# Side-chain swaps in a minibinder against a CYTH domain-containing protein

The target was a CYTH domain-containing protein from Eubacteriales.

Target sequence: MIEVEIKLPLFRRSVTERTLTAFGFKPGNLVKESDFYFTSDFHDFMKTDEALRIRTCDNFNTRETASFLTYKGAKLDTVSTTRKELETRIDDAETTREILISLGYKRLYPVTKLRQYYHKGMMTACVDQVEGLGSFLELEILVNTLEEKENALQSIEALLLDMGSSLRETTRKSYLAMLLSKGSPD

Starting binder sequence: DRQVRRARELVREVLRRYPGATIRKGVQFREGDSLILNLVIRTADGRRKVFMFEISPDLSVKVLLER

This is the structural model for those sequences.
Amino acid sequence: MIEVEIKLPLFRRSVTERTLTAFGFKPGNLVKESDFYFTSDFHDFMKTDEALRIRTCDNFNTRETASFLTYKGAKLDTVSTTRKELETRIDDAETTREILISLGYKRLYPVTKLRQYYHKGMMTACVDQVEGLGSFLELEILVNTLEEKENALQSIEALLLDMGSSLRETTRKSYLAMLLSKGSPD
Amino acid sequence: DRQVRRARELVREVLRRYPGATIRKGVQFREGDSLILNLVIRTADGRRKVFMFEISPDLSVKVLLER
């Protein structure tokens, strides 16, 4: 399973959201994602372009909370943000954090966002409000083969163009990378 | 609705500016007291042009985007 994804900074979040629904996207769940990233001296994920994360999701529609341990491998190409991703649900995020710290990992900056999902066909749009960064749109299509990847990117670009944006305005930086470049939280 | 009538006038104005163009997408929605018109056309020579207009309650028009 390959995730074809782009990230676009937004200046008028509500206009973007209404444009998505006017274009036929259906609103999905509203989720708060509280992410803690980890690294270590013996394996510096920032240098290798990898990620280790504990994510807690608070779903406002179902009122359920779930936590996940995630590993993301380095980016697989220079065009997209495609990565190997391993994720498992965990029962106790606090205990998992303590295990990682005991193993010699150290916590990086938290990333907290409010994410509104939208769906149309195979495309998922996420409108994010990210603490310390502002608003973003993520567009995503899941594919099975590298040949399907090119068609997925074309579909994403067509939507961006219809919204008056383009791939040139997207960023490949993670929210964590953006927050680290700004330094300590205010 | 005066803002909706103004939006229809804007569509006609854009189409006059691009003779032979067809509408690819045309949507409108409320944002506060304003009406937003998002218009995507295909010109006669095949180019995509995108407009986003904000129409205030007093019918003044702000061009949010033209590409």

All structures and binding effects described here, however plausible, were computed rather than measured.

## Leu37Arg + Leu65Asn

Against the target, the Leu37Arg + Leu65Asn mutant was predicted to perform better than the starting design. Binder position 37, on strand 2, made no lasting target contact before or after. In a binder loop, Asn65 kept leucine's contact with target Gly164 and added a hydrogen bond to its backbone. Elsewhere, binder Lys25 gained a salt bridge to target Asp162, and binder Asn38 engaged target Phe23 and Asp162. Neither swap could be credited alone, and both entered the template, the best design so far.

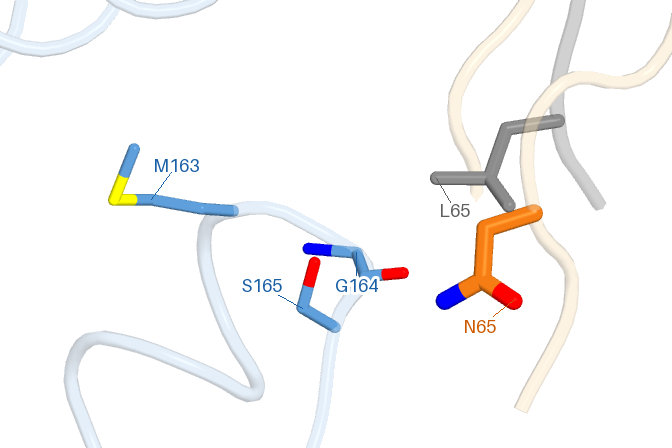
Leu65Asn, with the old side chain in gray, the new one in orange and target Met163, Gly164 and Ser165 in blue. Only one of the repeated predictions is pictured each time, with dashes for its possible hydrogen bonds; some don't hold up in repeat predictions, and the text doesn't count them.

## Asn38Ile

Engineered into the template, Asn38Ile tightened predicted binding. On strand 2, asparagine had touched target Phe23 and hydrogen-bonded to the backbone of target Asp162, whereas isoleucine rested against target Thr19. Binder Asn65 also lost its hydrogen bond, so nonpolar packing here may have been worth more than these polar links. The swap was carried forward.

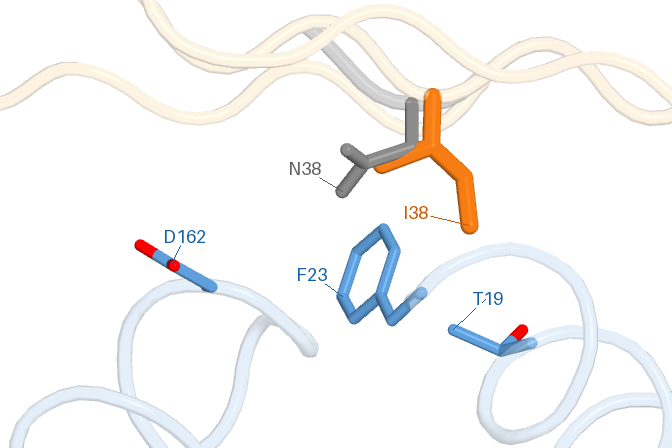
Asn38Ile beside target Thr19, Phe23 and Asp162.

## Val40Tyr + Arg48Tyr

Val40Tyr + Arg48Tyr gave an expected binder far poorer than the template. On strand 2, Val40 had touched target Asp162, while Tyr40 reached target Thr19, Phe23 and Met163. On strand 3, Tyr48 still met Asp162 but lacked arginine's salt bridge to it and hydrogen bond to the target's Ala158 backbone. The binder shifted, and its Val27 left target Ala22 and Phe23. Added bulk and lost charge may both have contributed, and neither swap was kept.

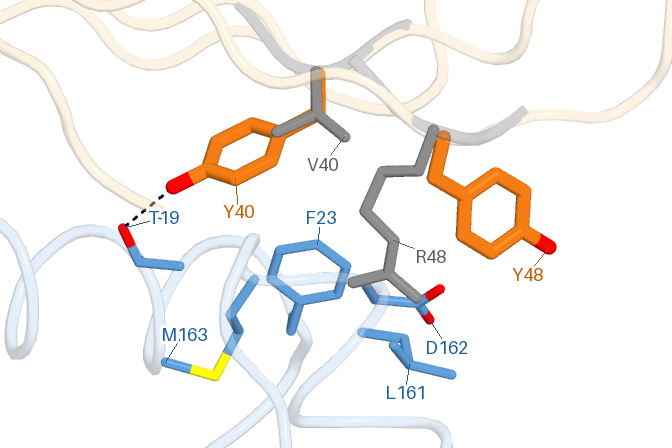
Val40Tyr + Arg48Tyr near target Thr19, Phe23, Asp162 and Met163, with the old binder overlaid on the new pose.

## Glu31His + Met52Arg

The Glu31His + Met52Arg mutant performed far worse than the template in the predictions and was dropped. Binder Glu31, on strand 1, had hydrogen-bonded to target Ser14 and touched Val15, while binder Met52, on strand 3, had lain against target Met163. Neither replacement held a steady contact, and the binder docked differently.

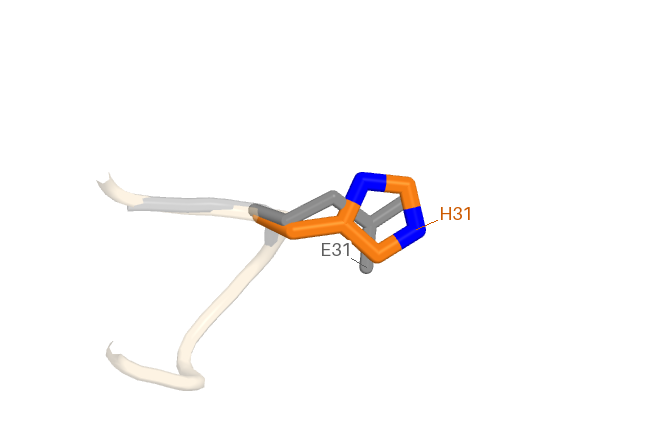
Glu31His, with the old binder overlaid on the new pose and no target residue close enough to draw.

## Glu31Asp

Introduced into the template, Glu31Asp roughly preserved modelled binding. The shorter acid retained the contacts with target Ser14 and Val15 and added salt bridges to target Arg12 and Arg18. These brought no clear advantage, perhaps because water competes for exposed charges, and Glu31 stayed.

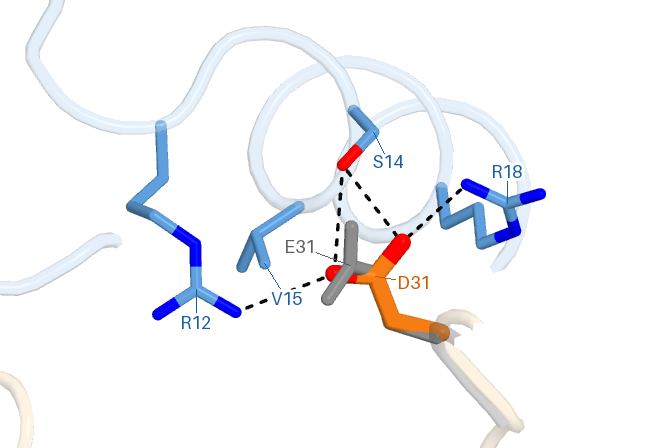
Glu31Asp with target Arg12, Ser14, Val15 and Arg18.

## Lys25Ser + Arg48Trp

With Lys25Ser + Arg48Trp, the binder was predicted to be far poorer than the template. Both original residues had formed salt bridges with target Asp162, and Lys25, on strand 1, had also touched target Phe23. The mutant could not be placed reliably, so its contacts were unknown, but removing the positive charges around Asp162 was a plausible cause. Both swaps were discarded.

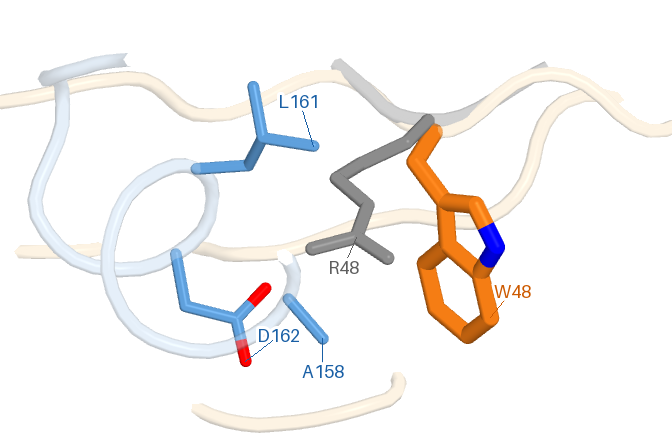
Arg48Trp overlaid on the template's pose, near target Ala158, Leu161 and Asp162.

## Val27Trp + Met52Leu

Against the target, Val27Trp + Met52Leu was computed to fare far worse than the template and was set aside. Binder Val27, on strand 1, had nestled against target Ala22 and Phe23, and binder Met52 against target Met163. No trustworthy arrangement emerged for the mutant. Tryptophan may have been too bulky, although its effect could not be separated from that of Leu52.

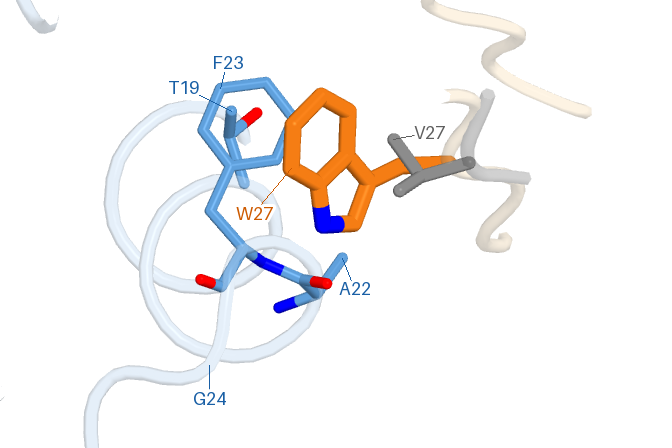
Val27Trp overlaid on the template's pose, near target Thr19, Ala22, Phe23 and Gly24.

## Val40Ser + Glu54Lys

Built into the template, Val40Ser + Glu54Lys greatly loosened predicted binding and was not retained. Binder Val40 had contacted target Asp162, and binder Glu54, on strand 3, had formed a salt bridge with target Arg12. The new binding geometry was uncertain. Reduced packing, a positive charge facing Arg12, or both could have been responsible.

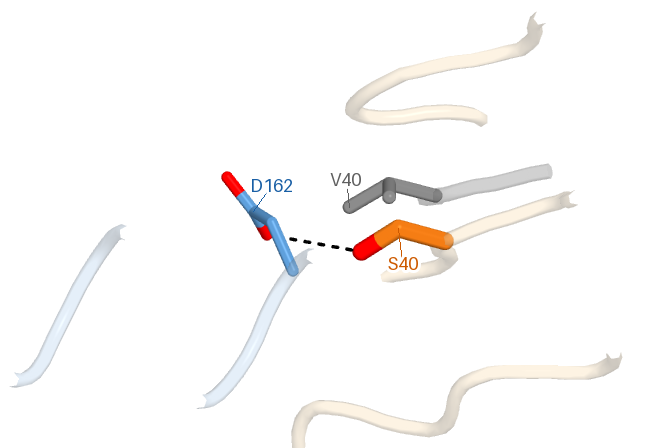
Val40Ser next to target Asp162.

## Val27Ser

Val27Ser yielded a far poorer binder than the template in the modelling, with no dependable placement on the target. Small, polar serine presumably could not replace valine's hydrophobic contact with target Ala22 and Phe23. Valine remained.

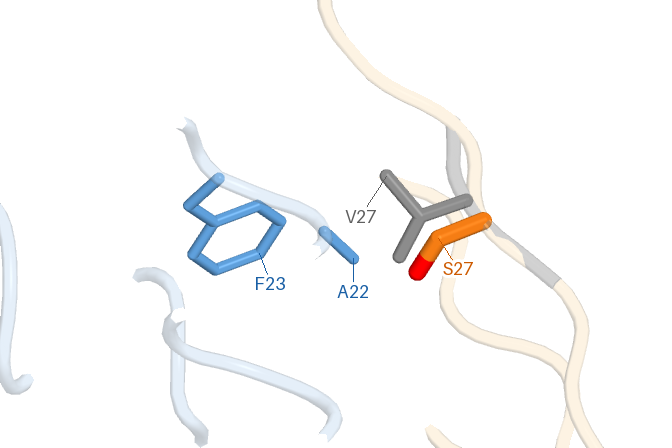
Val27Ser facing target Ala22 and Phe23.

## Phe29Val

The Phe29Val mutant was predicted to perform far worse than the template. On strand 1, the phenyl ring had spanned Arg18, Thr19 and Ala22 of a target helix, whereas valine reached only Arg18. Binder Arg48 also lost its hydrogen bond to target Ala158. Broad coverage of the helix appeared to matter, and Phe29 was kept.

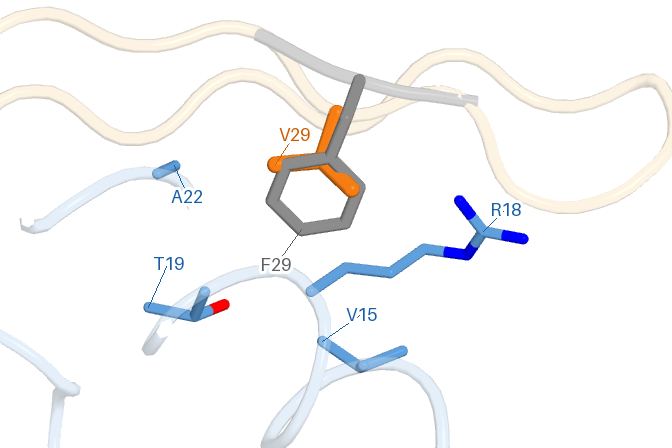
Phe29Val with target Val15, Arg18, Thr19 and Ala22.

## Glu54Trp

Placed in the template, Glu54Trp sharply weakened computed binding and was rejected. The salt bridge to target Arg12 gave way to contact with target Val15, while binder Leu64 came against Arg12. The new packing apparently did not make up for the lost charge pair.

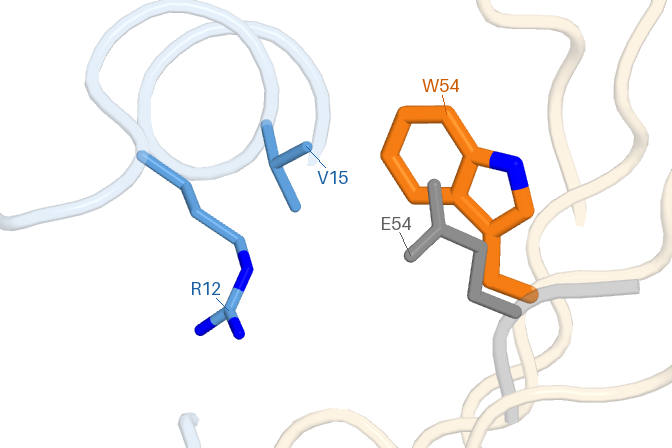
Glu54Trp near target Arg12 and Val15.

## Val50Ile

With Val50Ile, the binder was expected to be far poorer than the template. Valine, on strand 3, had sat against target Asp162, and the mutant's position on the target could not be established. A tight space might have excluded the extra carbon, but no contacts were available to support this. The template was unchanged.

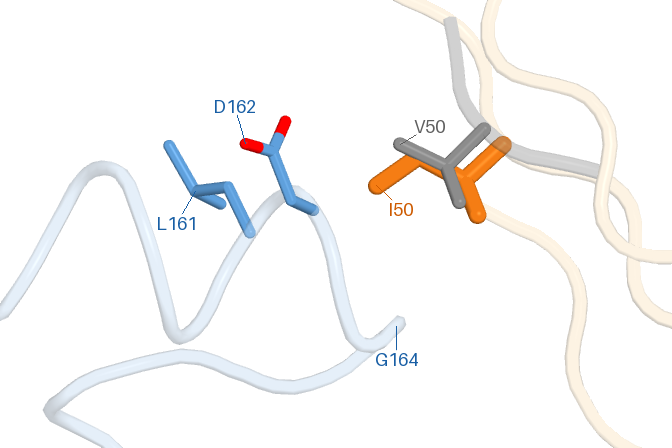
Val50Ile beside target Leu161, Asp162 and Gly164.

## Gly26Asn

Against the target, the Gly26Asn mutant was predicted to outperform the template. Neither residue at this strand 1 position touched the target consistently, so contacts did not explain the gain. Replacing flexible glycine may have steadied the strand between binder Lys25 and Val27. This mutant became the template.

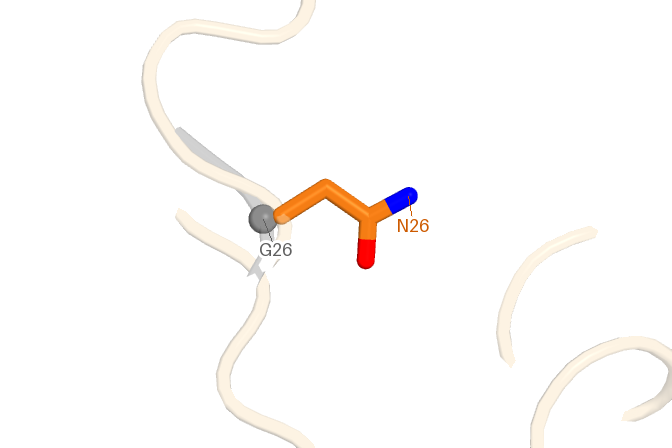
Gly26Asn, with no target residue near enough to be shown.

## Leu64Trp + Arg67Phe

Engineered into the template, Leu64Trp + Arg67Phe greatly loosened modelled binding. The original loop residues had only grazed target Arg12 and Glu169, respectively. Binder Trp64 now leaned on target Arg12, and Phe67 on target Gly164 and Ser165. However, binder Phe29 lost target Ala22 and binder Met52 lost target Met163, suggesting that peripheral contacts came at the expense of central ones. Neither swap was adopted.

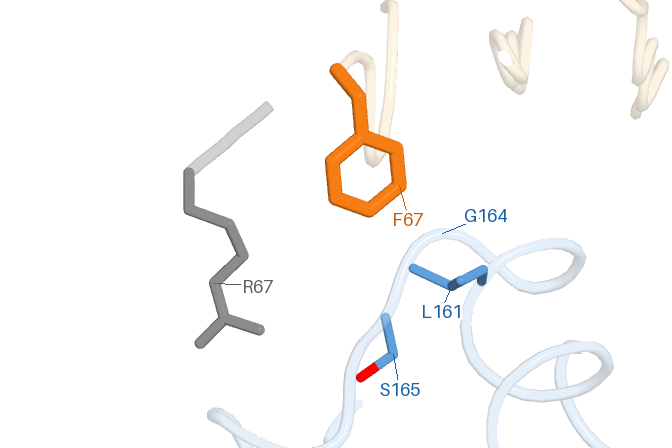
Arg67Phe near target Leu161, Gly164 and Ser165, with the old binder overlaid on the new pose.

## Phe29His + Arg67Thr

Phe29His + Arg67Thr made a far poorer predicted binder than the template and was dropped. Binder Phe29 had covered target Val15, Arg18, Thr19 and Ala22, while binder Arg67 had scarcely reached target Glu169. The mutant had no reliable docking position. The smaller, more polar ring seemed the likelier cause, though neither swap was tested alone.

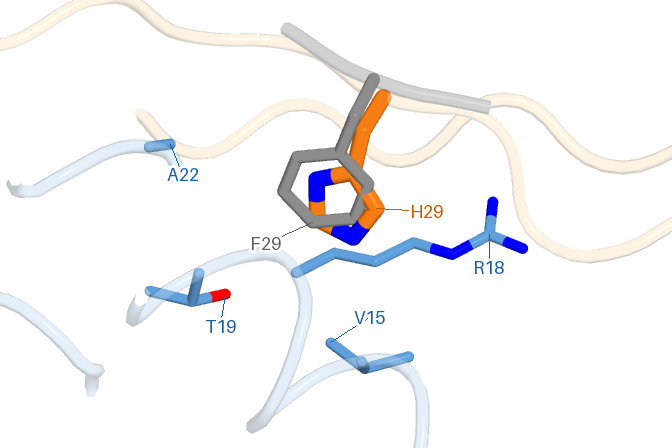
Phe29His with target Val15, Arg18, Thr19 and Ala22.

## Phe29Trp

The Phe29Trp mutant was computed to perform worse than the template. Tryptophan covered the same target residues as phenylalanine, which may explain why it cost less than valine had. Binder Glu31, however, lost a salt bridge that it made to target Arg18 in this template, possibly disturbed by the larger ring. Phenylalanine stayed.

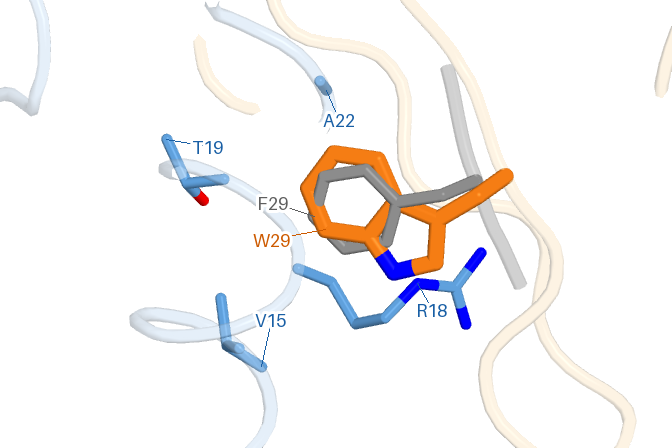
Phe29Trp facing target Val15, Arg18, Thr19 and Ala22.

## Val27Leu + Met52Tyr

Added to the template, Val27Leu + Met52Tyr strongly reduced predicted binding and was discarded. Like their predecessors, binder Leu27 touched target Ala22 and Phe23, and binder Tyr52 touched target Met163. The contacts therefore left the loss unexplained, although either larger side chain may have fitted less well.

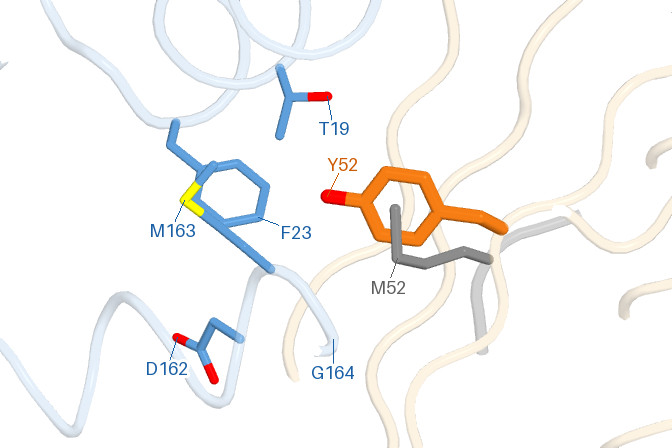
Met52Tyr among target Thr19, Phe23, Asp162, Met163 and Gly164.

## Arg48Lys

With Arg48Lys, the binder was predicted to be on par with the template. Lysine kept the salt bridge to target Asp162 and traded contact with target Leu161 for a hydrogen bond to the target's Ala158 backbone. Positive charge seemed to matter more than which residue supplied it. Arg48 was retained.

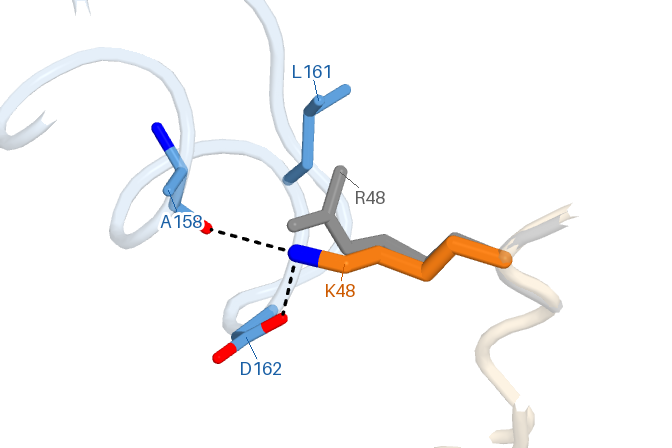
Arg48Lys beside target Ala158, Leu161 and Asp162.

## Final design: Gly26Asn + Leu37Arg + Asn38Ile + Leu65Asn

The best design carried these four swaps. It had a confidently modelled interface and was predicted to bind far better than the starting design.

Final binder sequence: DRQVRRARELVREVLRRYPGATIRKNVQFREGDSLIRILVIRTADGRRKVFMFEISPDLSVKVLNER

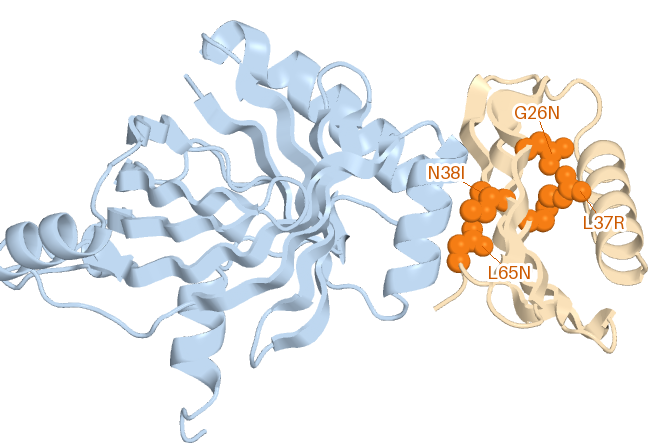
The final complex, with the target in pale blue, the binder in pale orange and side chains that differ from the start as orange spheres.

The predictions favored a binder that laid closely fitting nonpolar side chains across the target helix bearing Val15, Thr19, Ala22 and Phe23. Binder Val27, Phe29 and Ile38 filled that role, while binder Val40, Val50 and Met52 met target Asp162 and Met163. Complementary charges flanked this patch: binder Lys25 and either arginine or lysine at 48 faced target Asp162, binder Glu54 paired with target Arg12, and either acid at binder position 31 engaged target Ser14 and Arg18. Asparagine was preferred to glycine at binder position 26, despite making no steady contact.

The predictions argued against a small polar residue at binder position 27, shrinking or enlarging Phe29, even the slight enlargement of Val50 to isoleucine, and giving up the charge pairs. Every mutant that introduced tryptophan or tyrosine fared worse, though often alongside a second swap, suggesting that fit and charge mattered more on this surface than added bulk.